The surface this nanobody covers has two parts: a run of β-strands offering backbone hydrogen bonds, and a neighbouring patch of helices rich in hydrophobic side chains. It belongs to a bacterial ferrous iron transporter FeoA-like domain-containing protein.

Target: MMPLTMAKAGETVTVRKISGKDDVRQHLAELGFVVDSAVTVVSEIGGNLIVQVKDSRIALDKTMANRIMI

Starting nanobody: EVQLVESGGGLVQPGGSLRLSCAASGFTISDKQMHWVRQAPGKGLEWIGRIDQGGSIKYAPSLKSLVTISRDNSKNTLYLQMNSLRAEDTATYYCVRPLQLGPGISEMHWGQGTTVTVSS

Structure prediction before any mutation:
Amino acid sequence: MMPLTMAKAGETVTVRKISGKDDVRQHLAELGFVVDSAVTVVSEIGGNLIVQVKDSRIALDKTMANRIMI
Amino acid sequence: EVQLVESGGGLVQPGGSLRLSCAASGFTISDKQMHWVRQAPGKGLEWIGRIDQGGSIKYAPSLKSLVTISRDNSKNTLYLQMNSLRAEDTATYYCVRPLQLGPGISEMHWGQGTTVTVSS
């Protein structure tokens, strides 16, 4: 199990765990970051990880991306 | 209603120059950090650069000698000037506005893109 920050650009990975407080987990879940969901790493821009989840492209800073275990 | 409309793309010969525009509506462009990104056919996204609220600009190191980002606040428009174009610059070019959803989380709001084809 490793954090999302370790995935390579272009890879589609499956969420295994999301760490953190209920409010943070709820915000991520509303965007589609839930266990067993697919996330595609698109790129890194300025230290932020850009991912595709459902129909949205979401930028996560390093701290937030490290909360998502794959 | 936030909208971003890119324009100015087209067919150009290698060595040519092109200026792309991104017309913004629903927000004031100087209040946001704005980015240019591109996607070549069948490839991933490539970051070109950004301009921040204070007008400070950063470029991807591989492109900084070839591109210039600017904006015209009176027209609420962002520009990308590209020079010395090469076949590998063929791509769809997007301007991007991050919409902050929380600490460390932003949704990337994209325009429809404008396509640049560099071919002899």
């Amino acid at each position: 199990m490793m954090p999302l920050t370790m995935a390579k650009a272009g890879e589609t990975v499956t969420v295994r765990k999301i760490s953190g407080k209920d409010d943070v987990r709820q915000h991520l879940a509303e965007l589609g970051f839930v266990v067993d969901s697919a996330v595609t790493v698109v790129s890194e821009i300025g230290g932020n990880l850009i991912v595709q989840v459902k129909d949205s492209r979401i930028a996560l800073d390093k701290t937030m991306a490290n909360r998502i275990m794959i | 209603e936030v909208q971003l409309v890119e324009s100015g793309g087209g067919l150009v010969q290698p060595g040519g120059s092109l200026r792309l525009s991104c017309a913004a509506s629903g927000f004031t462009i100087s209040d946001k950090q704005m980015h240019w990104v591109r996607q070549a056919p069948g490839k991933g996204l490539e970051w070109i650069g950004r301009i921040d609220q204070g007008g400070s600009i950063k470029y991807a190191p591989s492109l900084k000698s070839l591109v210039t980002i600017s904006r015209d606040n009176s027209k609420n428009t962002l520009y990308l000037q590209m020079n010395s174009l090469r076949a590998e610059d063929t791509a769809t070019y997007y301007c991007v506005r991050p919409l902050q959803l929380g600490p460390g989380i932003s949704e990337m709001h994209w325009g429809q893109g404008t396509t640049v084809t560099v071919s002899s």

The binder's CDR3 loop reaches both parts, while its framework rests against the strands. Each mutant is built on the best design so far, the incumbent, and compared with it. Mutations are always in the binder, and numbering is sequential along each chain. All structures and outcomes are computed predictions, not measurements.

## Pro98Phe

Pro98, in CDR3, has no steady contact with the target. Would Pro98Phe be expected to raise or lower binding?

Raise it, most likely, and this mutant becomes the incumbent. Phe98 rests against target Ala59, while framework Val37 and Trp47 gain contacts with target Ile45 and Gly46. The ring probably covers nonpolar surface that proline cannot reach.

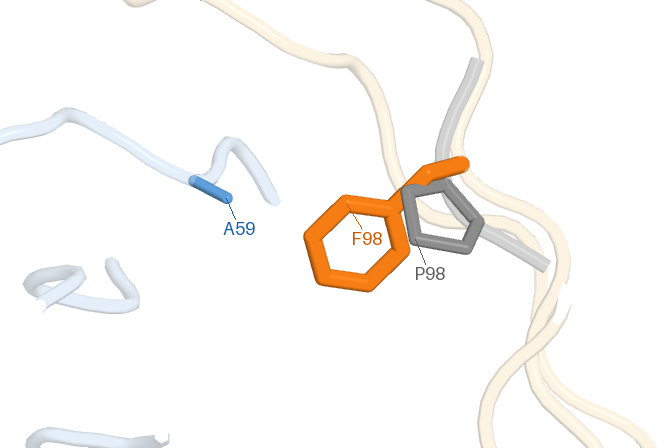
Pro98Phe beside target Ala59, with the old side chain gray, the new one orange and the target blue. Here and below, any dashes link polar atoms that lie close in one sampled model; the discussion ignores those that don't recur across predictions.

## Gly104Arg and Ile105Leu

In CDR3, Gly104 shares a backbone hydrogen bond with target Asp61, and Ile105 nestles among target Leu28, Leu60 and Met64. Do Gly104Arg and Ile105Leu strengthen the hold?

No, predicted binding gets far weaker. No reliable bound arrangement emerges, so contacts cannot tell us which mutation is responsible.

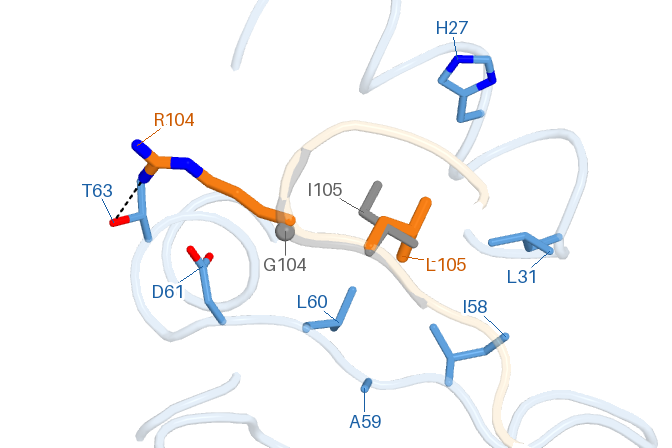
Gly104Arg and Ile105Leu near target Leu31, Leu60 and Asp61.

## Lys32Tyr and Gly102Tyr

Neither Lys32 in CDR1 nor Gly102 in CDR3 touches the target consistently. If the incumbent acquires Lys32Tyr and Gly102Tyr, which way would binding move?

Upward, in the prediction, and both are carried forward. Tyr102 hydrogen-bonds to target Asp23 and lies against Val24, His27 and Met64 on the target's helices, although the contacts gained with Phe98 lapse. Tyr32 finds no steady partner, so Tyr102, with its broad ring and polar tip, seems the likelier contributor, but neither is tested alone.

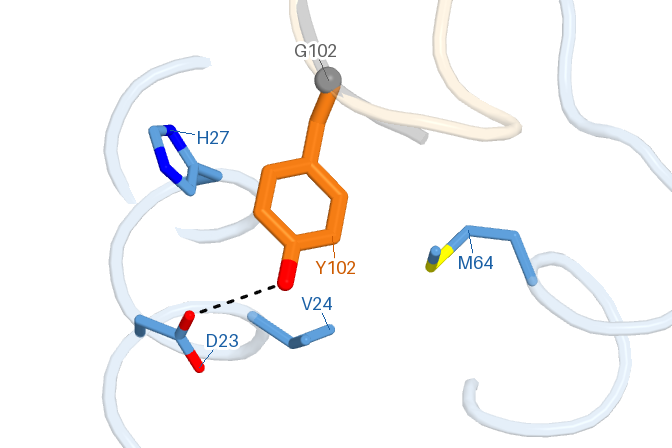
Gly102Tyr with target Asp23, Val24, His27 and Met64.

## Leu101Val and Ser106Arg

In CDR3, Leu101 leans on target Leu31, and Ser106 bonds backbone to backbone with target Ala59. What do Leu101Val and Ser106Arg do to affinity?

They leave predicted affinity about the same, so the incumbent stays. Val101 only grazes target His27 and Leu31, but binder Glu107 now reaches that leucine, perhaps compensating. Arg106 keeps the backbone bond.

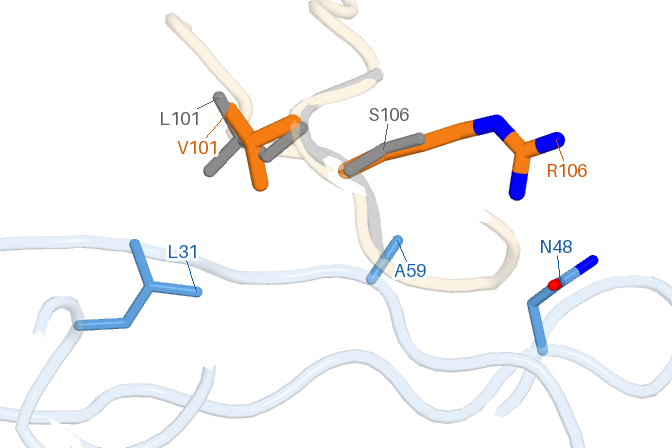
Leu101Val and Ser106Arg with target Leu31, Asn48 and Ala59.

## Tyr102Asn, Gly104Thr and Met108Ile

Tyr102 covers the helices, and Gly104 bonds to target Asp61. Met108, also in CDR3, touches target Ile50, Arg57 and Ala59 and pairs with that arginine's backbone. Should Tyr102Asn, Gly104Thr and Met108Ile raise or lower binding?

Lower it sharply, the prediction says. The binder cannot be placed with confidence, possibly because several anchors change at once.

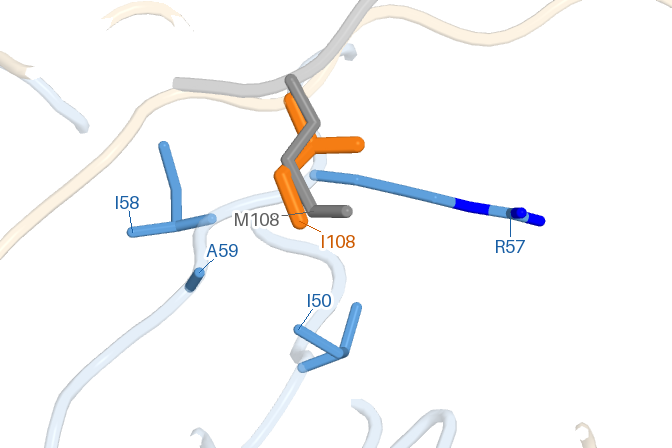
Met108Ile with target Ile50, Arg57, Ile58 and Ala59.

## Ser106Tyr

Ser106 holds target Ala59 through its backbone alone. Does Ser106Tyr tighten the grip?

No, modelled binding stays roughly where it is. Tyr106 keeps the bond and adds packing against target Ala59. Gains and losses elsewhere may cancel: binder Phe98 regains that alanine, for instance, while Met108 loses its backbone bond to target Arg57.

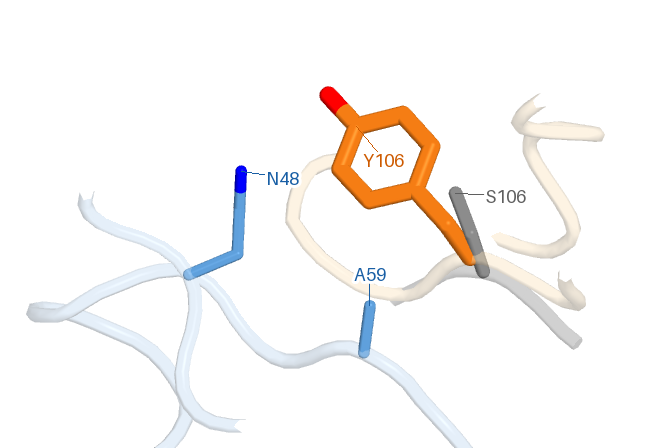
Ser106Tyr beside target Asn48 and Ala59.

## Thr28Arg

Binder Thr28, in CDR1, has no steady partner on the target. Suppose we introduce Thr28Arg: where would binding go?

Probably nowhere; the prediction is flat. Framework Leu45 gains a hydrogen bond to target Ser43, but Arg28 itself seems too remote to matter.

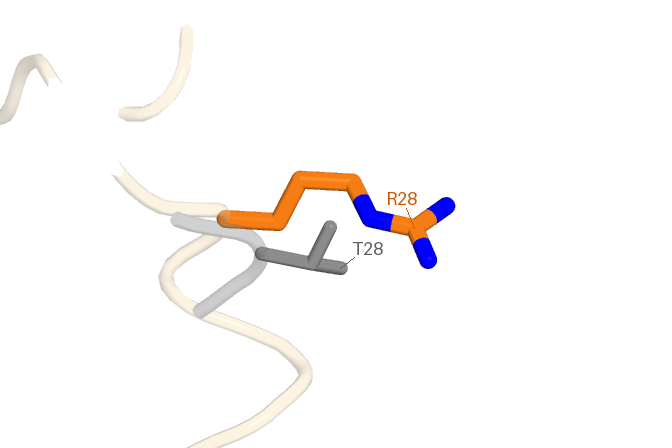
Thr28Arg, with no target residue close enough to draw.

## Pro103Leu and Glu107Asp

In CDR3, Pro103 just brushes target Met64, and Glu107 lies against target Ile58. What do Pro103Leu and Glu107Asp do to affinity?

They are predicted to reduce it. Leu103 remains peripheral, while Asp107 loses target Ile58 and only skims target Arg57, whose backbone bond to binder Met108 disappears. The shorter aspartate may seat the loop less well, though losing proline's rigidity could also matter.

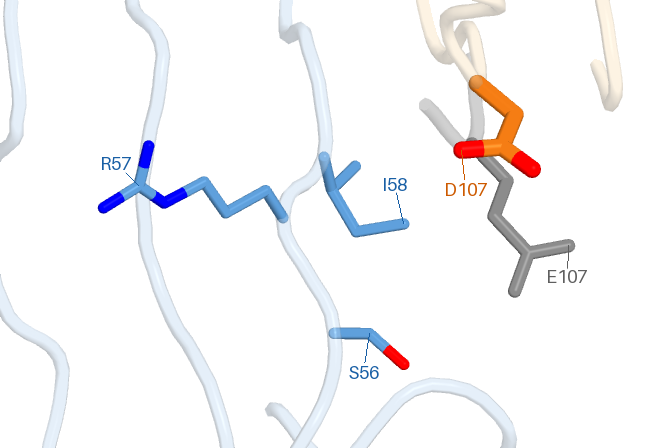
Glu107Asp with target Ser56, Arg57 and Ile58.

## Pro103Leu, Ile105Leu and Met108Tyr

Pro103 grazes target Met64, Ile105 sits in the hydrophobic patch, and Met108 lies across the strands. Would Pro103Leu, Ile105Leu and Met108Tyr be expected to raise or lower binding?

Lower it, most likely by a lot, and no dependable complex remains to inspect. Ile105Leu has now appeared in two steep declines, which hints that shape matters here, but both include other mutations.

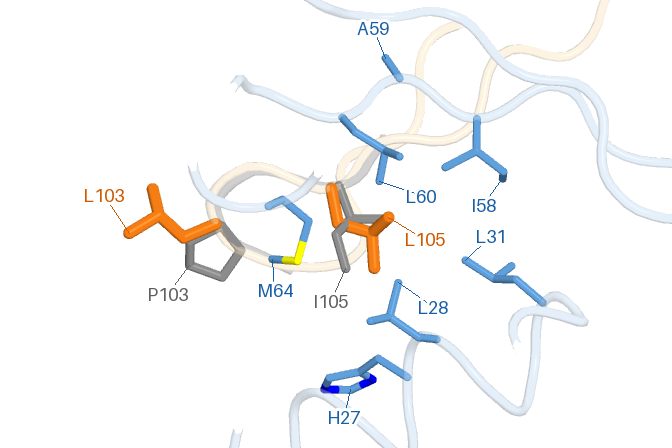
Pro103Leu and Ile105Leu near target Leu28, Leu60 and Met64.

## Tyr102Met and Met108Glu

Tyr102 bonds to target Asp23 and touches target Val24, His27 and Met64; Met108 spans target Ile50, Arg57 and Ala59. Do Tyr102Met and Met108Glu strengthen the hold?

No, computed binding is far weaker. Met102 keeps only target Val24 and His27, and Glu108 keeps only the backbone bond. Losing the tyrosine hydroxyl and bringing a charge near nonpolar strand residues may both be costly.

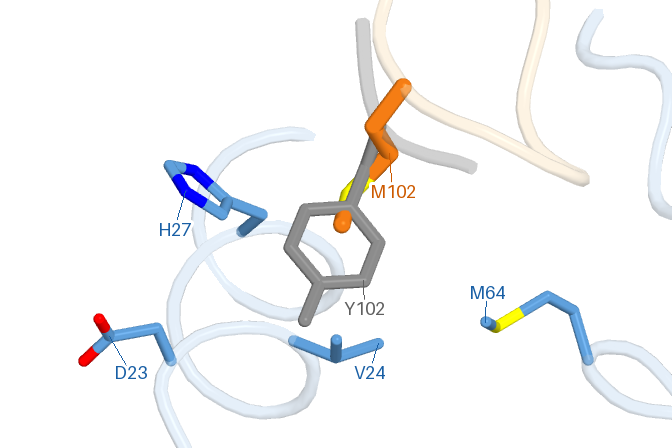
Tyr102Met with target Asp23, Val24, His27 and Met64.

## Ser106Arg

Return to Ser106 and its backbone bond with target Ala59. With Ser106Arg alone, which way would binding move?

It is expected to stay flat. Arg106 makes the same bond, suggesting that the main chain does the work here.

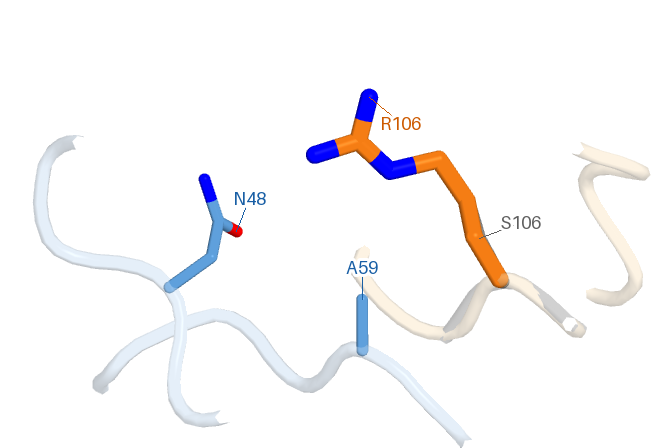
Ser106Arg beside target Asn48 and Ala59.

## Gly104Tyr and Ser106Tyr

Gly104 and Ser106 pair with the target's backbone at Asp61 and Ala59. What happens to affinity with Gly104Tyr and Ser106Tyr?

Predicted affinity falls steeply. Both bonds survive, and Tyr104 presses on target Asp61 and Met64, but binder Tyr102 loses target Asp23 and Met64, and framework Trp110 loses target Arg57. Since Ser106Tyr alone changes little, suspicion falls on Tyr104.

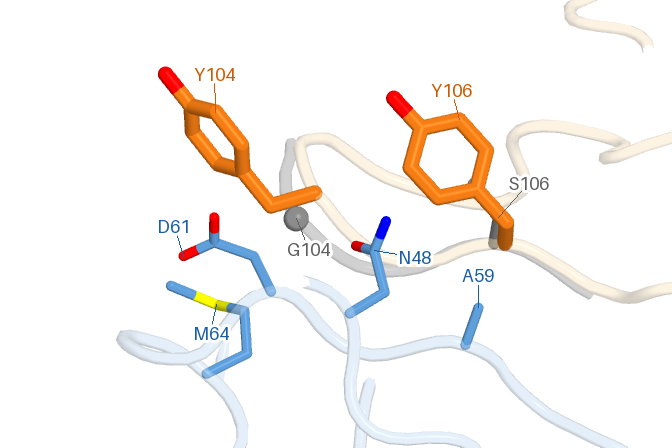
Gly104Tyr and Ser106Tyr with target Asn48, Ala59, Asp61 and Met64.

## Gly104Tyr and Ser106Ala

Take the same two backbone partners of target Asp61 and Ala59. Would Gly104Tyr with Ser106Ala raise or lower binding?

Lower it greatly, by prediction. The bonds again persist, but Tyr104 takes up target Val24 and Met64, while binder Tyr102 loses both, along with its bond to target Asp23. The two rings appear to compete for one surface.

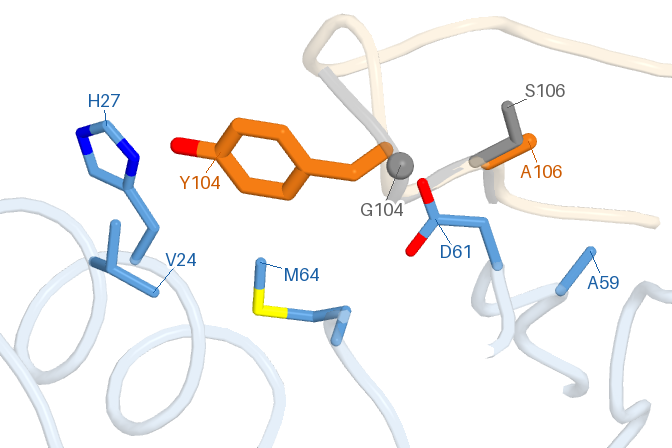
Gly104Tyr and Ser106Ala near target Val24, Ala59, Asp61 and Met64.

## Tyr102His, Ile105Met and Met108Val

Tyr102 and Ile105 meet the helices around target Met64, while Met108 meets the strands. Do Tyr102His, Ile105Met and Met108Val improve the grip?

No, predicted binding is about level. His102 gives up target Asp23 and Met64, whereas Met105 adds target His27 and Leu31. Val108 retains its backbone bond and target Ile50 and Arg57. Methionine's wider reach may offset the losses.

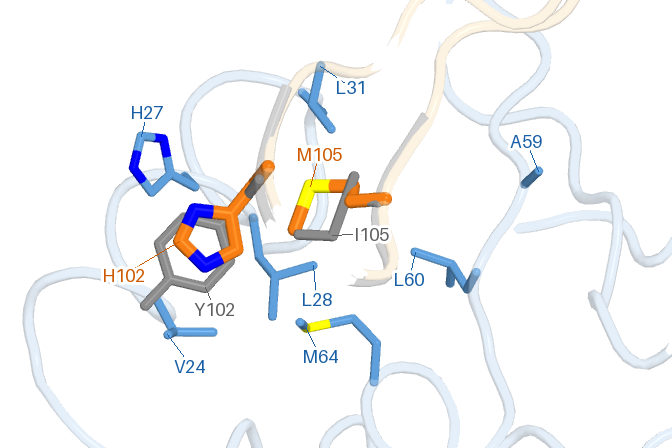
Tyr102His and Ile105Met near target Val24, His27, Leu28, Leu31 and Met64.

## Leu101Trp and Ser106Ile

Leu101 touches target Leu31, and Ser106 bonds to target Ala59. If the incumbent takes on Leu101Trp and Ser106Ile, where would binding head?

Probably nowhere, as modelled. Trp101 covers target Glu30 as well as Leu31, Ile106 keeps the backbone bond, and binder Glu107 gains a hydrogen bond to target Ser56. These additions may be too exposed to contribute much.

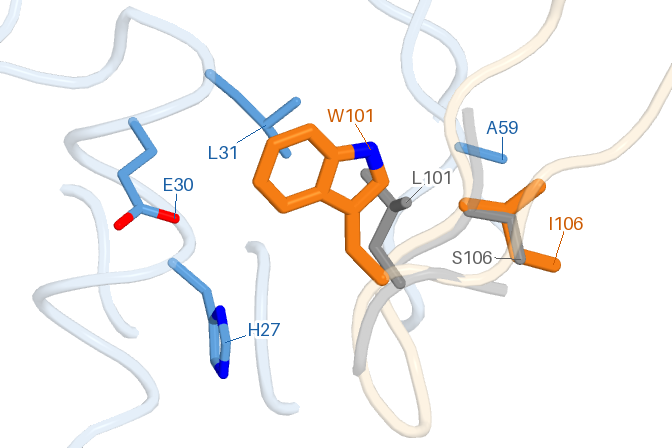
Leu101Trp and Ser106Ile with target His27, Glu30, Leu31 and Ala59.

## Pro103Thr and Ile105Met

Pro103 scarcely meets target Met64, while Ile105 contacts target Leu28, Leu60 and Met64. What do Pro103Thr and Ile105Met do to affinity?

They leave computed affinity essentially alone. Thr103 stays marginal, and Met105 trades target Met64 for His27 and Leu31. A flexible hydrophobic chain seems able to adapt to this patch.

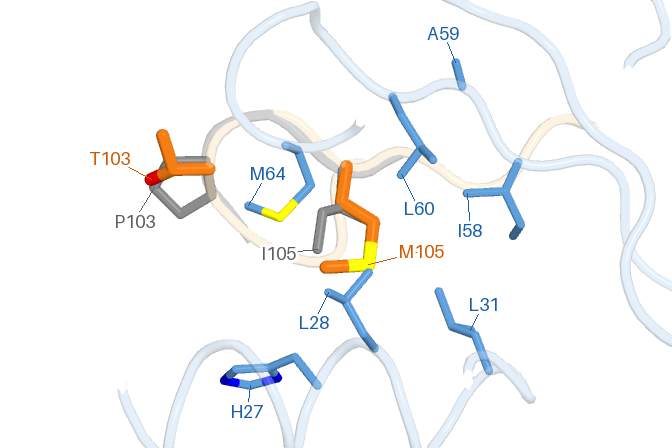
Pro103Thr and Ile105Met near target His27, Leu28, Leu31, Leu60 and Met64.

## Gly104Tyr

Gly104 bonds to target Asp61 and has no side chain. Would Gly104Tyr by itself be expected to raise or lower binding?

Lower it, most likely by a wide margin. Tyr104 keeps the bond and touches target Met64, while binder Tyr102 leaves target Asp23, Val24 and Met64 and bonds to target Glu30. This mutation suffices for the decline, plausibly by displacing Tyr102.

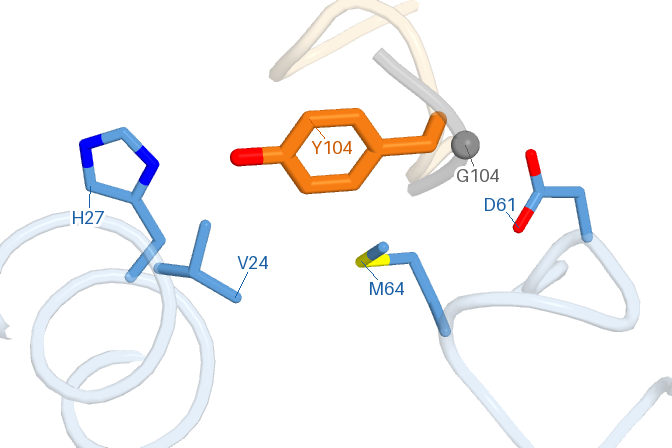
Gly104Tyr with target Val24, His27, Asp61 and Met64.

## Ser56Thr, Glu107Leu and Met108Ala

Binder Ser56, in CDR2, has no steady contact. Glu107 touches target Ile58, and Met108 covers target Ile50, Arg57 and Ala59. Do Ser56Thr, Glu107Leu and Met108Ala strengthen the hold?

Yes, predicted binding strengthens, and all three are kept. Thr56 still lacks a partner, and Leu107 only brushes target Ser56, Arg57 and Ile58. Ala108 retains its packing and backbone bond with target Arg57. Binder Val37 and Phe98 gain target Ile45 as binder Leu45 loses it, and Trp47 gains target Gly46. The small alanine may let the strands settle closer, but no mutation can be credited separately.

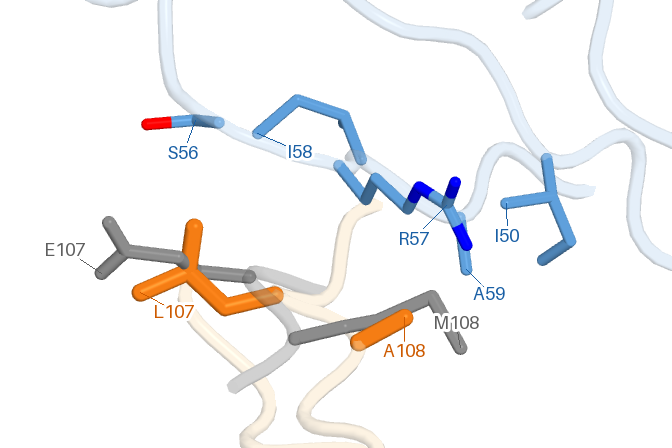
Glu107Leu and Met108Ala with target Ile50, Ser56, Arg57, Ile58 and Ala59.

## What does this target want?

The best design carries Lys32Tyr, Ser56Thr, Pro98Phe, Gly102Tyr, Glu107Leu and Met108Ala. It is predicted to bind far better than the start, with moderate confidence in the modelled interface.

Best design: EVQLVESGGGLVQPGGSLRLSCAASGFTISDYQMHWVRQAPGKGLEWIGRIDQGGTIKYAPSLKSLVTISRDNSKNTLYLQMNSLRAEDTATYYCVRFLQLYPGISLAHWGQGTTVTVSS

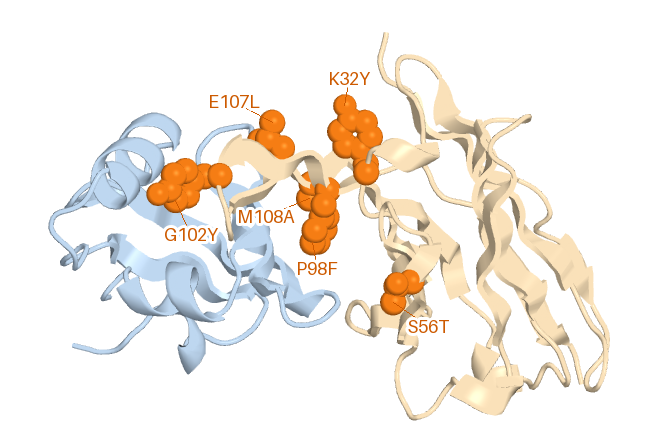
The whole complex, with the target pale blue, the binder pale orange and side chains that differ from the start as orange spheres.

The predictions favor a CDR3 whose backbone at 104, 106 and 108 pairs with target Asp61, Ala59 and Arg57. Over the strands, they favor phenylalanine at 98, which in the best design contacts target Ile45, Asn48, Ile50 and Ala59, while binder His35, Val37, Trp47 and Trp110 gather around target Ile45. Over the helices, they favor tyrosine at 102, able both to pack and to reach target Asp23, and a hydrophobic isoleucine or methionine at 105.

Binder position 106 accepts varied side chains, and 101 accepts smaller or larger hydrophobic ones. Leucine at 107 and alanine at 108 are supported only in combination with each other and Thr56.

Above all, the predictions favor keeping glycine at 104, where bulk appears to dislodge Tyr102. Less directly, they argue against leucine at 105, aspartate at 107, and glutamate, isoleucine or tyrosine at 108, each seen only alongside other mutations.